A binder for this site on the Bola-like protein from Mucoromycota has to cover nonpolar side chains that lie right beside lysine, arginine and histidine, while also meeting the polar backbone of a neighbouring strand. Burying such a surface strips water from its polar groups, which then need new partners.

Target sequence: MSLRSLMPMARMAARTSTTAPRTASMIQLRFNSTVVSSTPPASLNEGEKHLYSKLFEKFQPTKLVVEDISGGCGSMYQVEVVSSAFKDLNMVKQHRLVNETLKEEIKGMHGIRLTTKASA

Starting minibinder: MRELSVEELERIFLRRAGKKPGFSASRILVEIEDIIEEYGVDPEKAKRLLRRVVKRLEKYREKYPEEYEYFLRLAEEFFRELEELERRRQ

Predicted starting complex, target first:
Amino acid sequence: MSLRSLMPMARMAARTSTTAPRTASMIQLRFNSTVVSSTPPASLNEGEKHLYSKLFEKFQPTKLVVEDISGGCGSMYQVEVVSSAFKDLNMVKQHRLVNETLKEEIKGMHGIRLTTKASA
Amino acid sequence: MRELSVEELERIFLRRAGKKPGFSASRILVEIEDIIEEYGVDPEKAKRLLRRVVKRLEKYREKYPEEYEYFLRLAEEFFRELEELERRRQ
């Protein structure tokens, strides 16, 4: 029984956007040159900001992206973390560290998609 | 000292995974890794457990196709790591 899955429909007003391709370019530039800030980006929703803050504090990452991919319901997240804390760990052990850090939050989710990488 | 069978390990996985909503590739693999470490599962048996779990979860392909594909990629990588561990122990 998944009441939270009904919320993604609210973004079906697919304005796949008549002509805003430059926004994609700006997003790509942010990834390439971003110094990860302790303050979550203002564009993030409350659930995203919460995860961002916990991950930043734990991993001090060189890249951190948090996105609610359930249309704002908080039931599914996509997360990318690049951190020196992952050095010499295989992928599953890197994911373990993230799952342990977000242990309480994950209990309320249907899923979390993780991309982890060790930084220099 | 009692070694658990792959079937017993799979049942433990299902009990632990079944208590959480949804389908999350990384959480599933972390749970398998936790079981492997907790019960001292050798790499050959761990590969068998992983295969059984991949097959068991195939029913989620229809409902969560992108997450299931992601799970397969992660599982394949984990399988290769287990193969390397098995080779080194021989």

The structures and binding outcomes described here all come from computational prediction, and none is measured.

Target residues discussed below are numbered 90 or higher, and binder residues lower. At the start, binder helix 2 lies against the target helix carrying V92, K93, H95 and R96. Binder helix 4 reaches from the target's N90 and M91 to its strand residues R113 and L114, and the loop before helix 2 approaches I112.

Round 1 makes the mutation D34->N in helix 2, and predicted affinity rises sharply. The salt bridge from D34 to the target's R96 becomes a neutral amide's hydrogen bond. Elsewhere, binder S26 gains a hydrogen bond to H95 and E33 loses its salt bridge to R96. With E33 and E37 nearby, another acid may be more than this arginine can compensate. The variant becomes the working design.

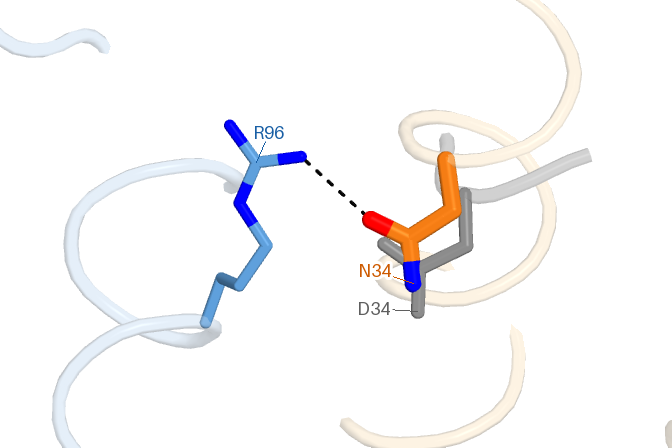
D34->N beside the target's R96, with the old side chain gray, the new one orange and target residues blue, as in all close-ups. Here and below, any dashes link polar atoms that lie close in one sampled model; the text goes by what most predictions agree on, which may be fewer bonds.

Round 2 tries Y70->E in helix 4, which greatly underperforms the working design in silico. Y70 rests against the target's R113 and hydrogen-bonds to the backbone of L114, whereas the variant cannot be placed reliably. Glutamate could in principle pair with arginine, but probably cannot replace the ring's surface or its hydroxyl donor. Y70 stays.

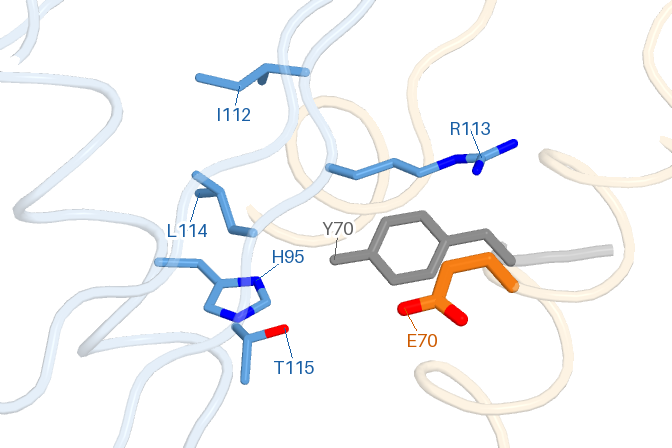
Y70->E with the target's H95 and strand residues I112 to T115.

In round 3, S24->Q/V30->S makes the modelled interaction much weaker and is dropped. In the loop, S24 only grazes the target's G111 and I112, while Q24 settles against G111. In helix 2, V30 sits against H95 and R96, but serine merely brushes R96 and N99. The S26 hydrogen bond to H95 also disappears. Lost nonpolar packing at position 30 is a plausible cause, though the mutations are not separated.

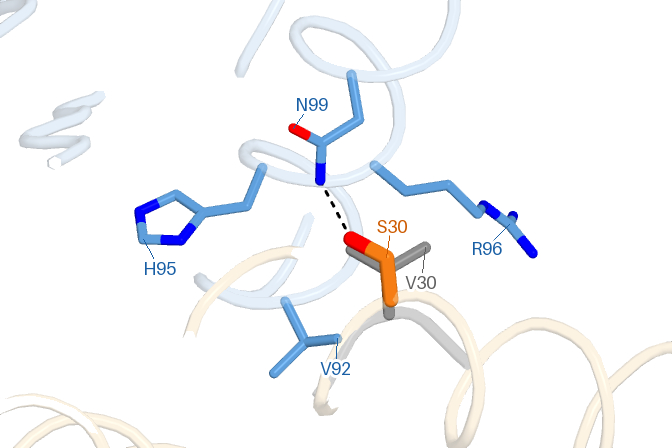
V30->S facing the target's V92, H95, R96 and N99.

Round 4 tests V30->D, and predicted affinity falls steeply. Valine's fit against the target's H95 and R96 gives way to a complex with no dependable arrangement. Despite the nearby positive charge, this spot seems to call for nonpolar contact, and a short carboxylate is costly to bury. V30 is retained.

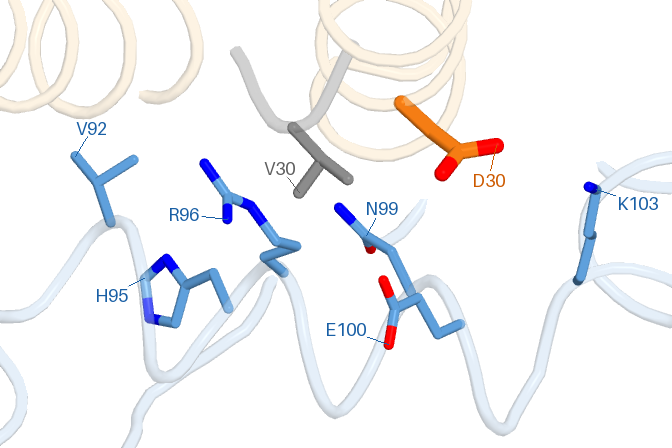
V30->D among target residues including V92, H95, R96 and N99.

Round 5 combines R27->L/L74->V, and the variant is predicted to bind more weakly. In helix 2, L27 keeps the arginine's contact with the target's I106 and adds I112. In helix 4, L74 spans M91 and H95, but the shorter valine reaches only M91. Binder S26 also loses hydrogen bonds to H95 and N99. Looser contact around H95 may outweigh the gain, and neither mutation is kept.

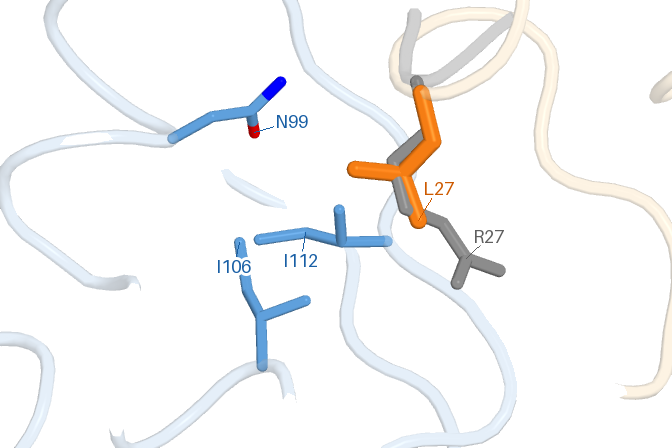
R27->L near the target's N99, I106 and I112, with the old binder overlaid on the new pose.

With E77->V in round 6, the modelled interaction gets far weaker. E77, in helix 4, lies against the target's M91, and the variant has no trustworthy placement to compare. Valine might seem a natural partner for methionine, but its branched side chain is shorter and less suited to a helix, either of which could matter. E77 stays.

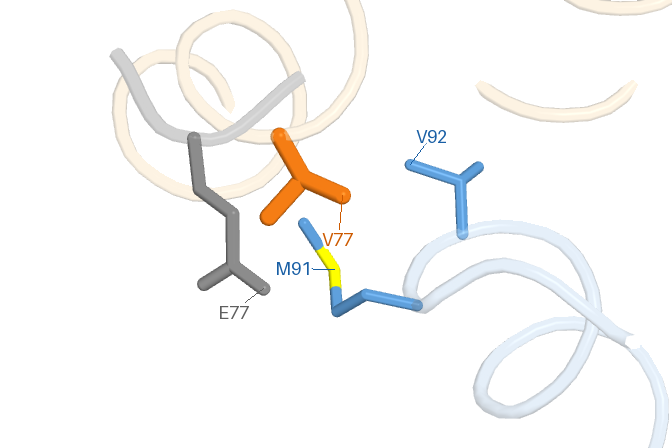
E77->V near the target's M91 and V92, with the variant overlaid on the earlier design's pose.

Round 7 introduces S24->D, and predicted affinity increases. Where serine only skims the target's G111 and I112, aspartate lies against G111 and hydrogen-bonds to the I112 backbone, although binder S26 gives up its bond to N99. A short carboxylate is a good acceptor for a backbone NH and may help seat the loop on the strand. D24 joins the working design.

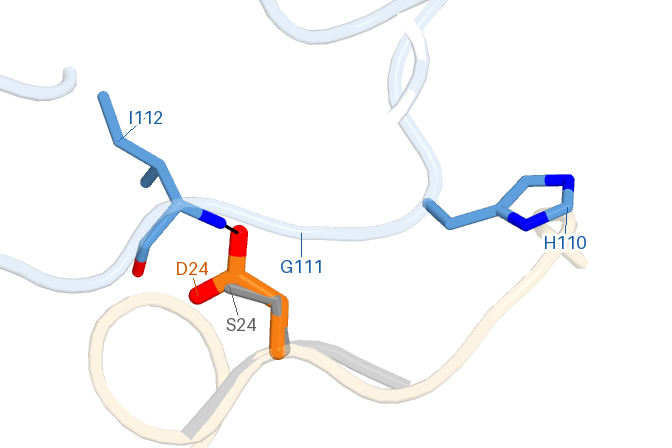
S24->D alongside the target's H110, G111 and I112.

Round 8 applies N34->D/E81->I, which underperforms in silico by a wide margin and is discarded. Beforehand, N34 hydrogen-bonds to the target's R96 and E81, in helix 4, leans on N90. Afterwards, the binding mode is uncertain. Undoing round 1 probably contributes, and the isoleucine's own effect is unknown.

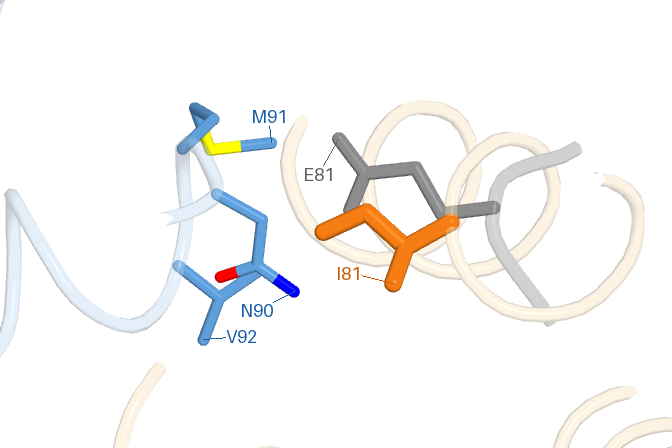
E81->I near the target's N90, M91 and V92, with the variant superimposed on the earlier design's pose.

In round 9, F23->I leaves predicted affinity essentially unchanged. The backbone of loop residue F23 hydrogen-bonds to that of the target's H110, whereas I23 makes no lasting contact. Binder D24 loses its bond to I112, and E66 trades its salt bridge with R113 for a backbone hydrogen bond. Neither loop bond therefore looks indispensable. The working design keeps F23.

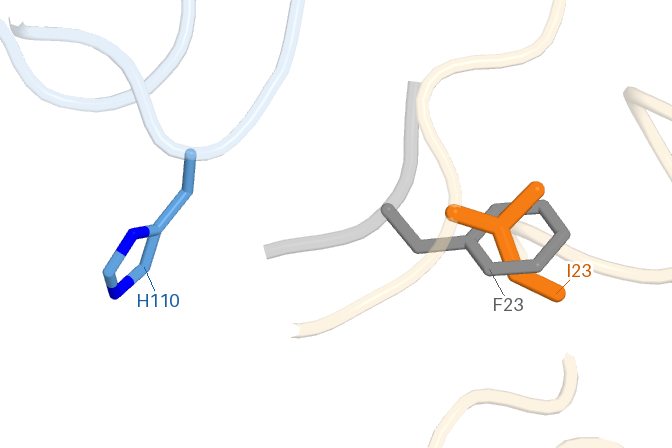
F23->I next to the target's H110.

Round 10 brings E31->A/E33->L into helix 2, and the pair outperforms the working design in silico. Position 31 has no persistent contact with the target in either form. L33 keeps the glutamate's packing against V92 and K93 and extends it to R96, while binder E66 loses its salt bridge to R113. Leucine plausibly suits the valine and the hydrocarbon stems of the basic residues, though this round alone cannot assign the credit. Both mutations are carried forward.

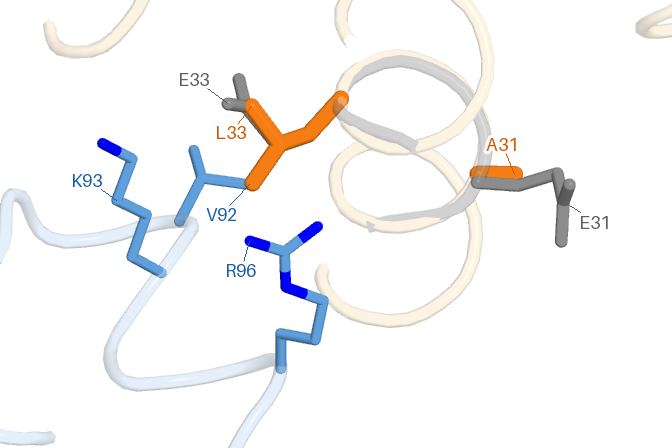
E31->A/E33->L with the target's V92, K93 and R96.

Round 11 tests S26->N/R27->N in helix 2, and predicted affinity decreases. N26 preserves the serine's hydrogen bond to the target's H95 and its contact with L114, but shifts its other packing from H95 to I112 and bonds to that backbone. R27 only brushes N99 and H110, and N27 only N99. Binder L74 gains contact with H95, while K20 and D24 lose their bonds to the backbones of I106 and I112, respectively. The new contacts may come at the loop's expense, and the pair is set aside.

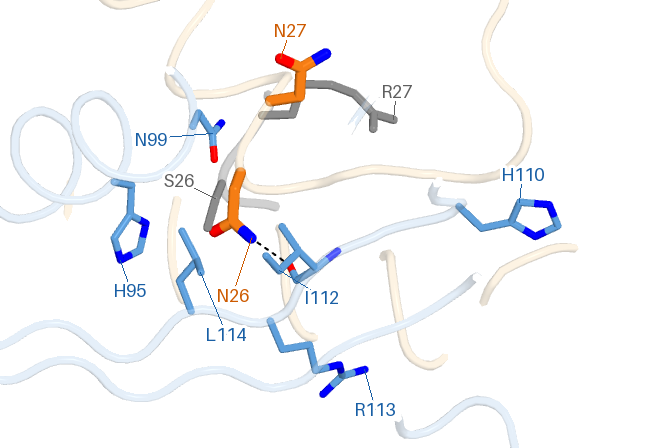
S26->N/R27->N among target residues including H95, N99, I112 and L114.

In round 12, the L29->W variant is predicted to bind much more weakly. L29, in helix 2, rests on the target's V92, and with tryptophan no convincing complex emerges. Binder L33 and F78 also gather around that valine, so the large indole may have no room. L29 remains.

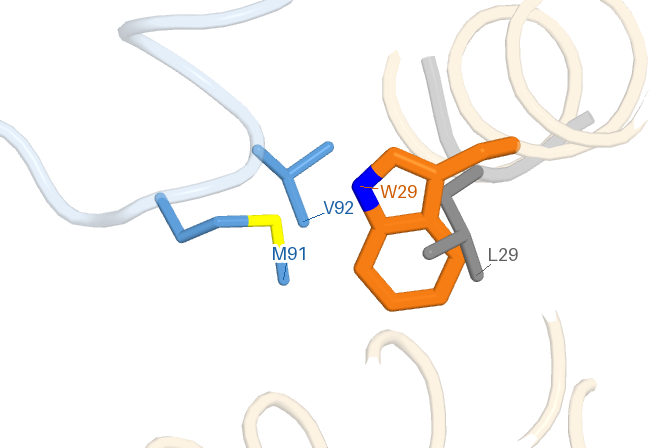
L29->W near the target's M91 and V92, with the variant overlaid on the earlier design's pose.

Round 13 makes F78->Y in helix 4, and the modelled interaction holds about level. Both rings lie against the target's V92, and the added hydroxyl finds no partner on the target. The shared ring appears to supply what is needed, and F78 stays.

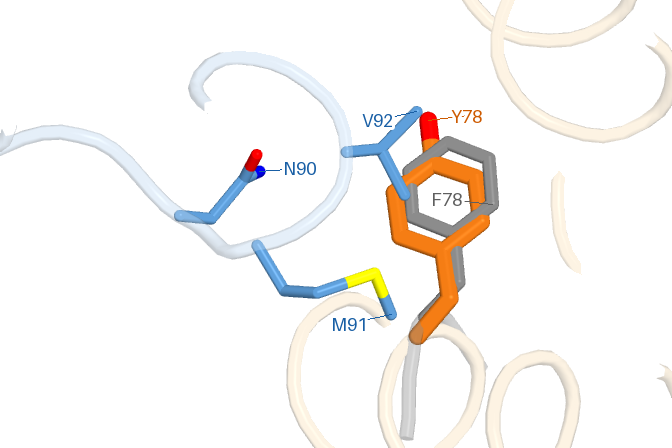
F78->Y beside the target's N90, M91 and V92.

Round 14 tries E81->Y, with no appreciable change in predicted affinity. Tyrosine keeps the glutamate's contact with the target's N90 and adds a hydrogen bond to it, and binder E66 regains its salt bridge to R113. Such polar contacts may do little more than replace bonds to water. The mutation is not adopted.

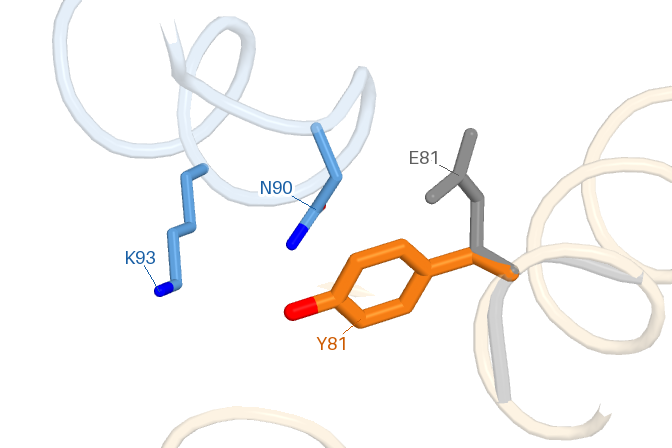
E81->Y near the target's N90 and K93, with the old binder overlaid on the new pose.

In round 15, D24->H/V30->T weakens the modelled interaction. H24 exchanges the aspartate's bond to the target's I112 backbone for one to the M109 backbone, and spreads its packing from G111 to M109 and H110. T30 touches H95 and R96 as valine does. Binder F23, R27 and E66 gain contacts with H110, I106 and R113, respectively, while K20 loses its bonds to the I106 and M109 backbones. Either the rearranged loop or the more polar position 30 could be responsible, and neither mutation is kept.

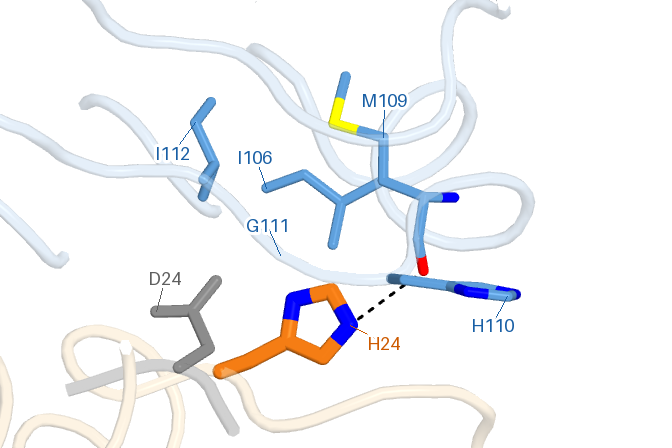
D24->H with the target's I106 and M109 to I112.

Round 16 makes the reversion L33->E, and predicted affinity falls. Glutamate still lies against the target's V92 and K93 but lacks the leucine's contact with R96. Because A31 is present in both designs, this isolates a benefit of L33, probably from nonpolar packing. Leucine stays.

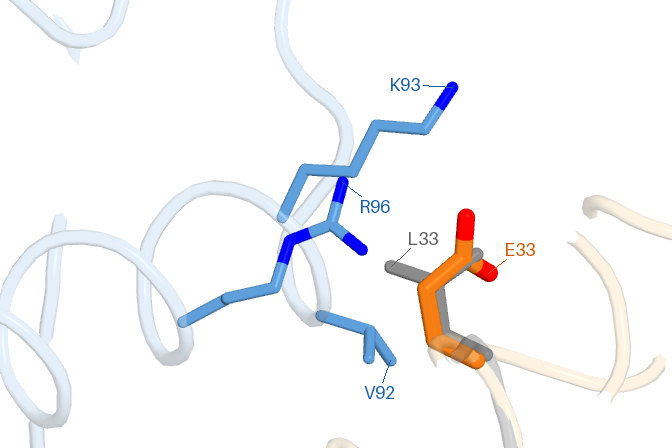
L33->E facing the target's V92, K93 and R96.

Round 17 tests E81->Q, which performs on a par with the working design in silico. Glutamine rests against the target's N90 just as glutamate does, suggesting that the charge matters little here. E81 is retained.

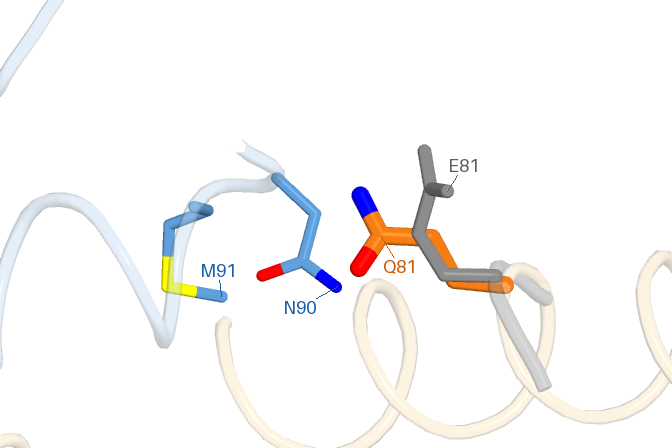
E81->Q beside the target's N90 and M91.

The best design overall is the one from round 10. It carries S24->D/E31->A/E33->L/D34->N, has a confidently modelled interface and is predicted to bind far more tightly than the starting design.

Final sequence: MRELSVEELERIFLRRAGKKPGFDASRILVAILNIIEEYGVDPEKAKRLLRRVVKRLEKYREKYPEEYEYFLRLAEEFFRELEELERRRQ

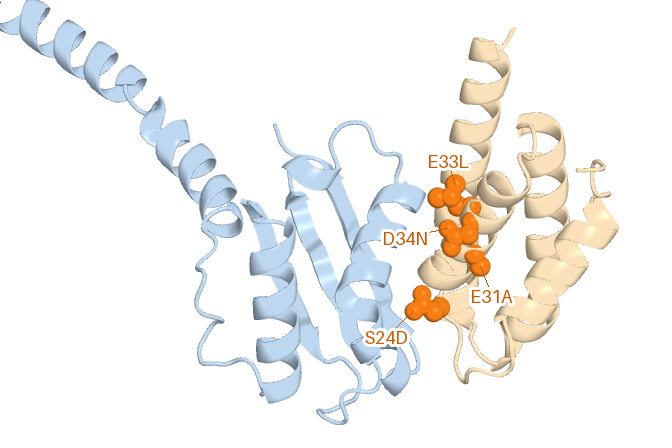
The whole final complex, with the target pale blue, the binder pale orange and side chains that differ from the start as orange spheres.

For this target, the predictions favor nonpolar coverage of its helix, despite that helix's positive charge. Binder L29, V30 and L33 provide modestly sized aliphatic side chains over V92, K93, H95 and R96. Around R96, a neutral amide at position 34 is preferred to an acid, while E37 keeps a salt bridge. On helix 4, the favored arrangement has Y70 against R113 and bonded to the L114 backbone, L74 and E77 against M91, and phenylalanine or tyrosine at 78 against V92. Position 81 accepts glutamate, glutamine or tyrosine. At the loop end, D24 and K20 bond to the target's backbone and the small S26 bonds to H95, though of these only D24 is tested alone.

The predictions argue against acids at binder positions 30, 33, 34 and 70, tryptophan at 29 and valine at 77. Serine or threonine at 30 and valine at 74 are also suspect, but appear only alongside other mutations. A nearby opposite charge or an extra contact is not by itself enough to raise predicted affinity.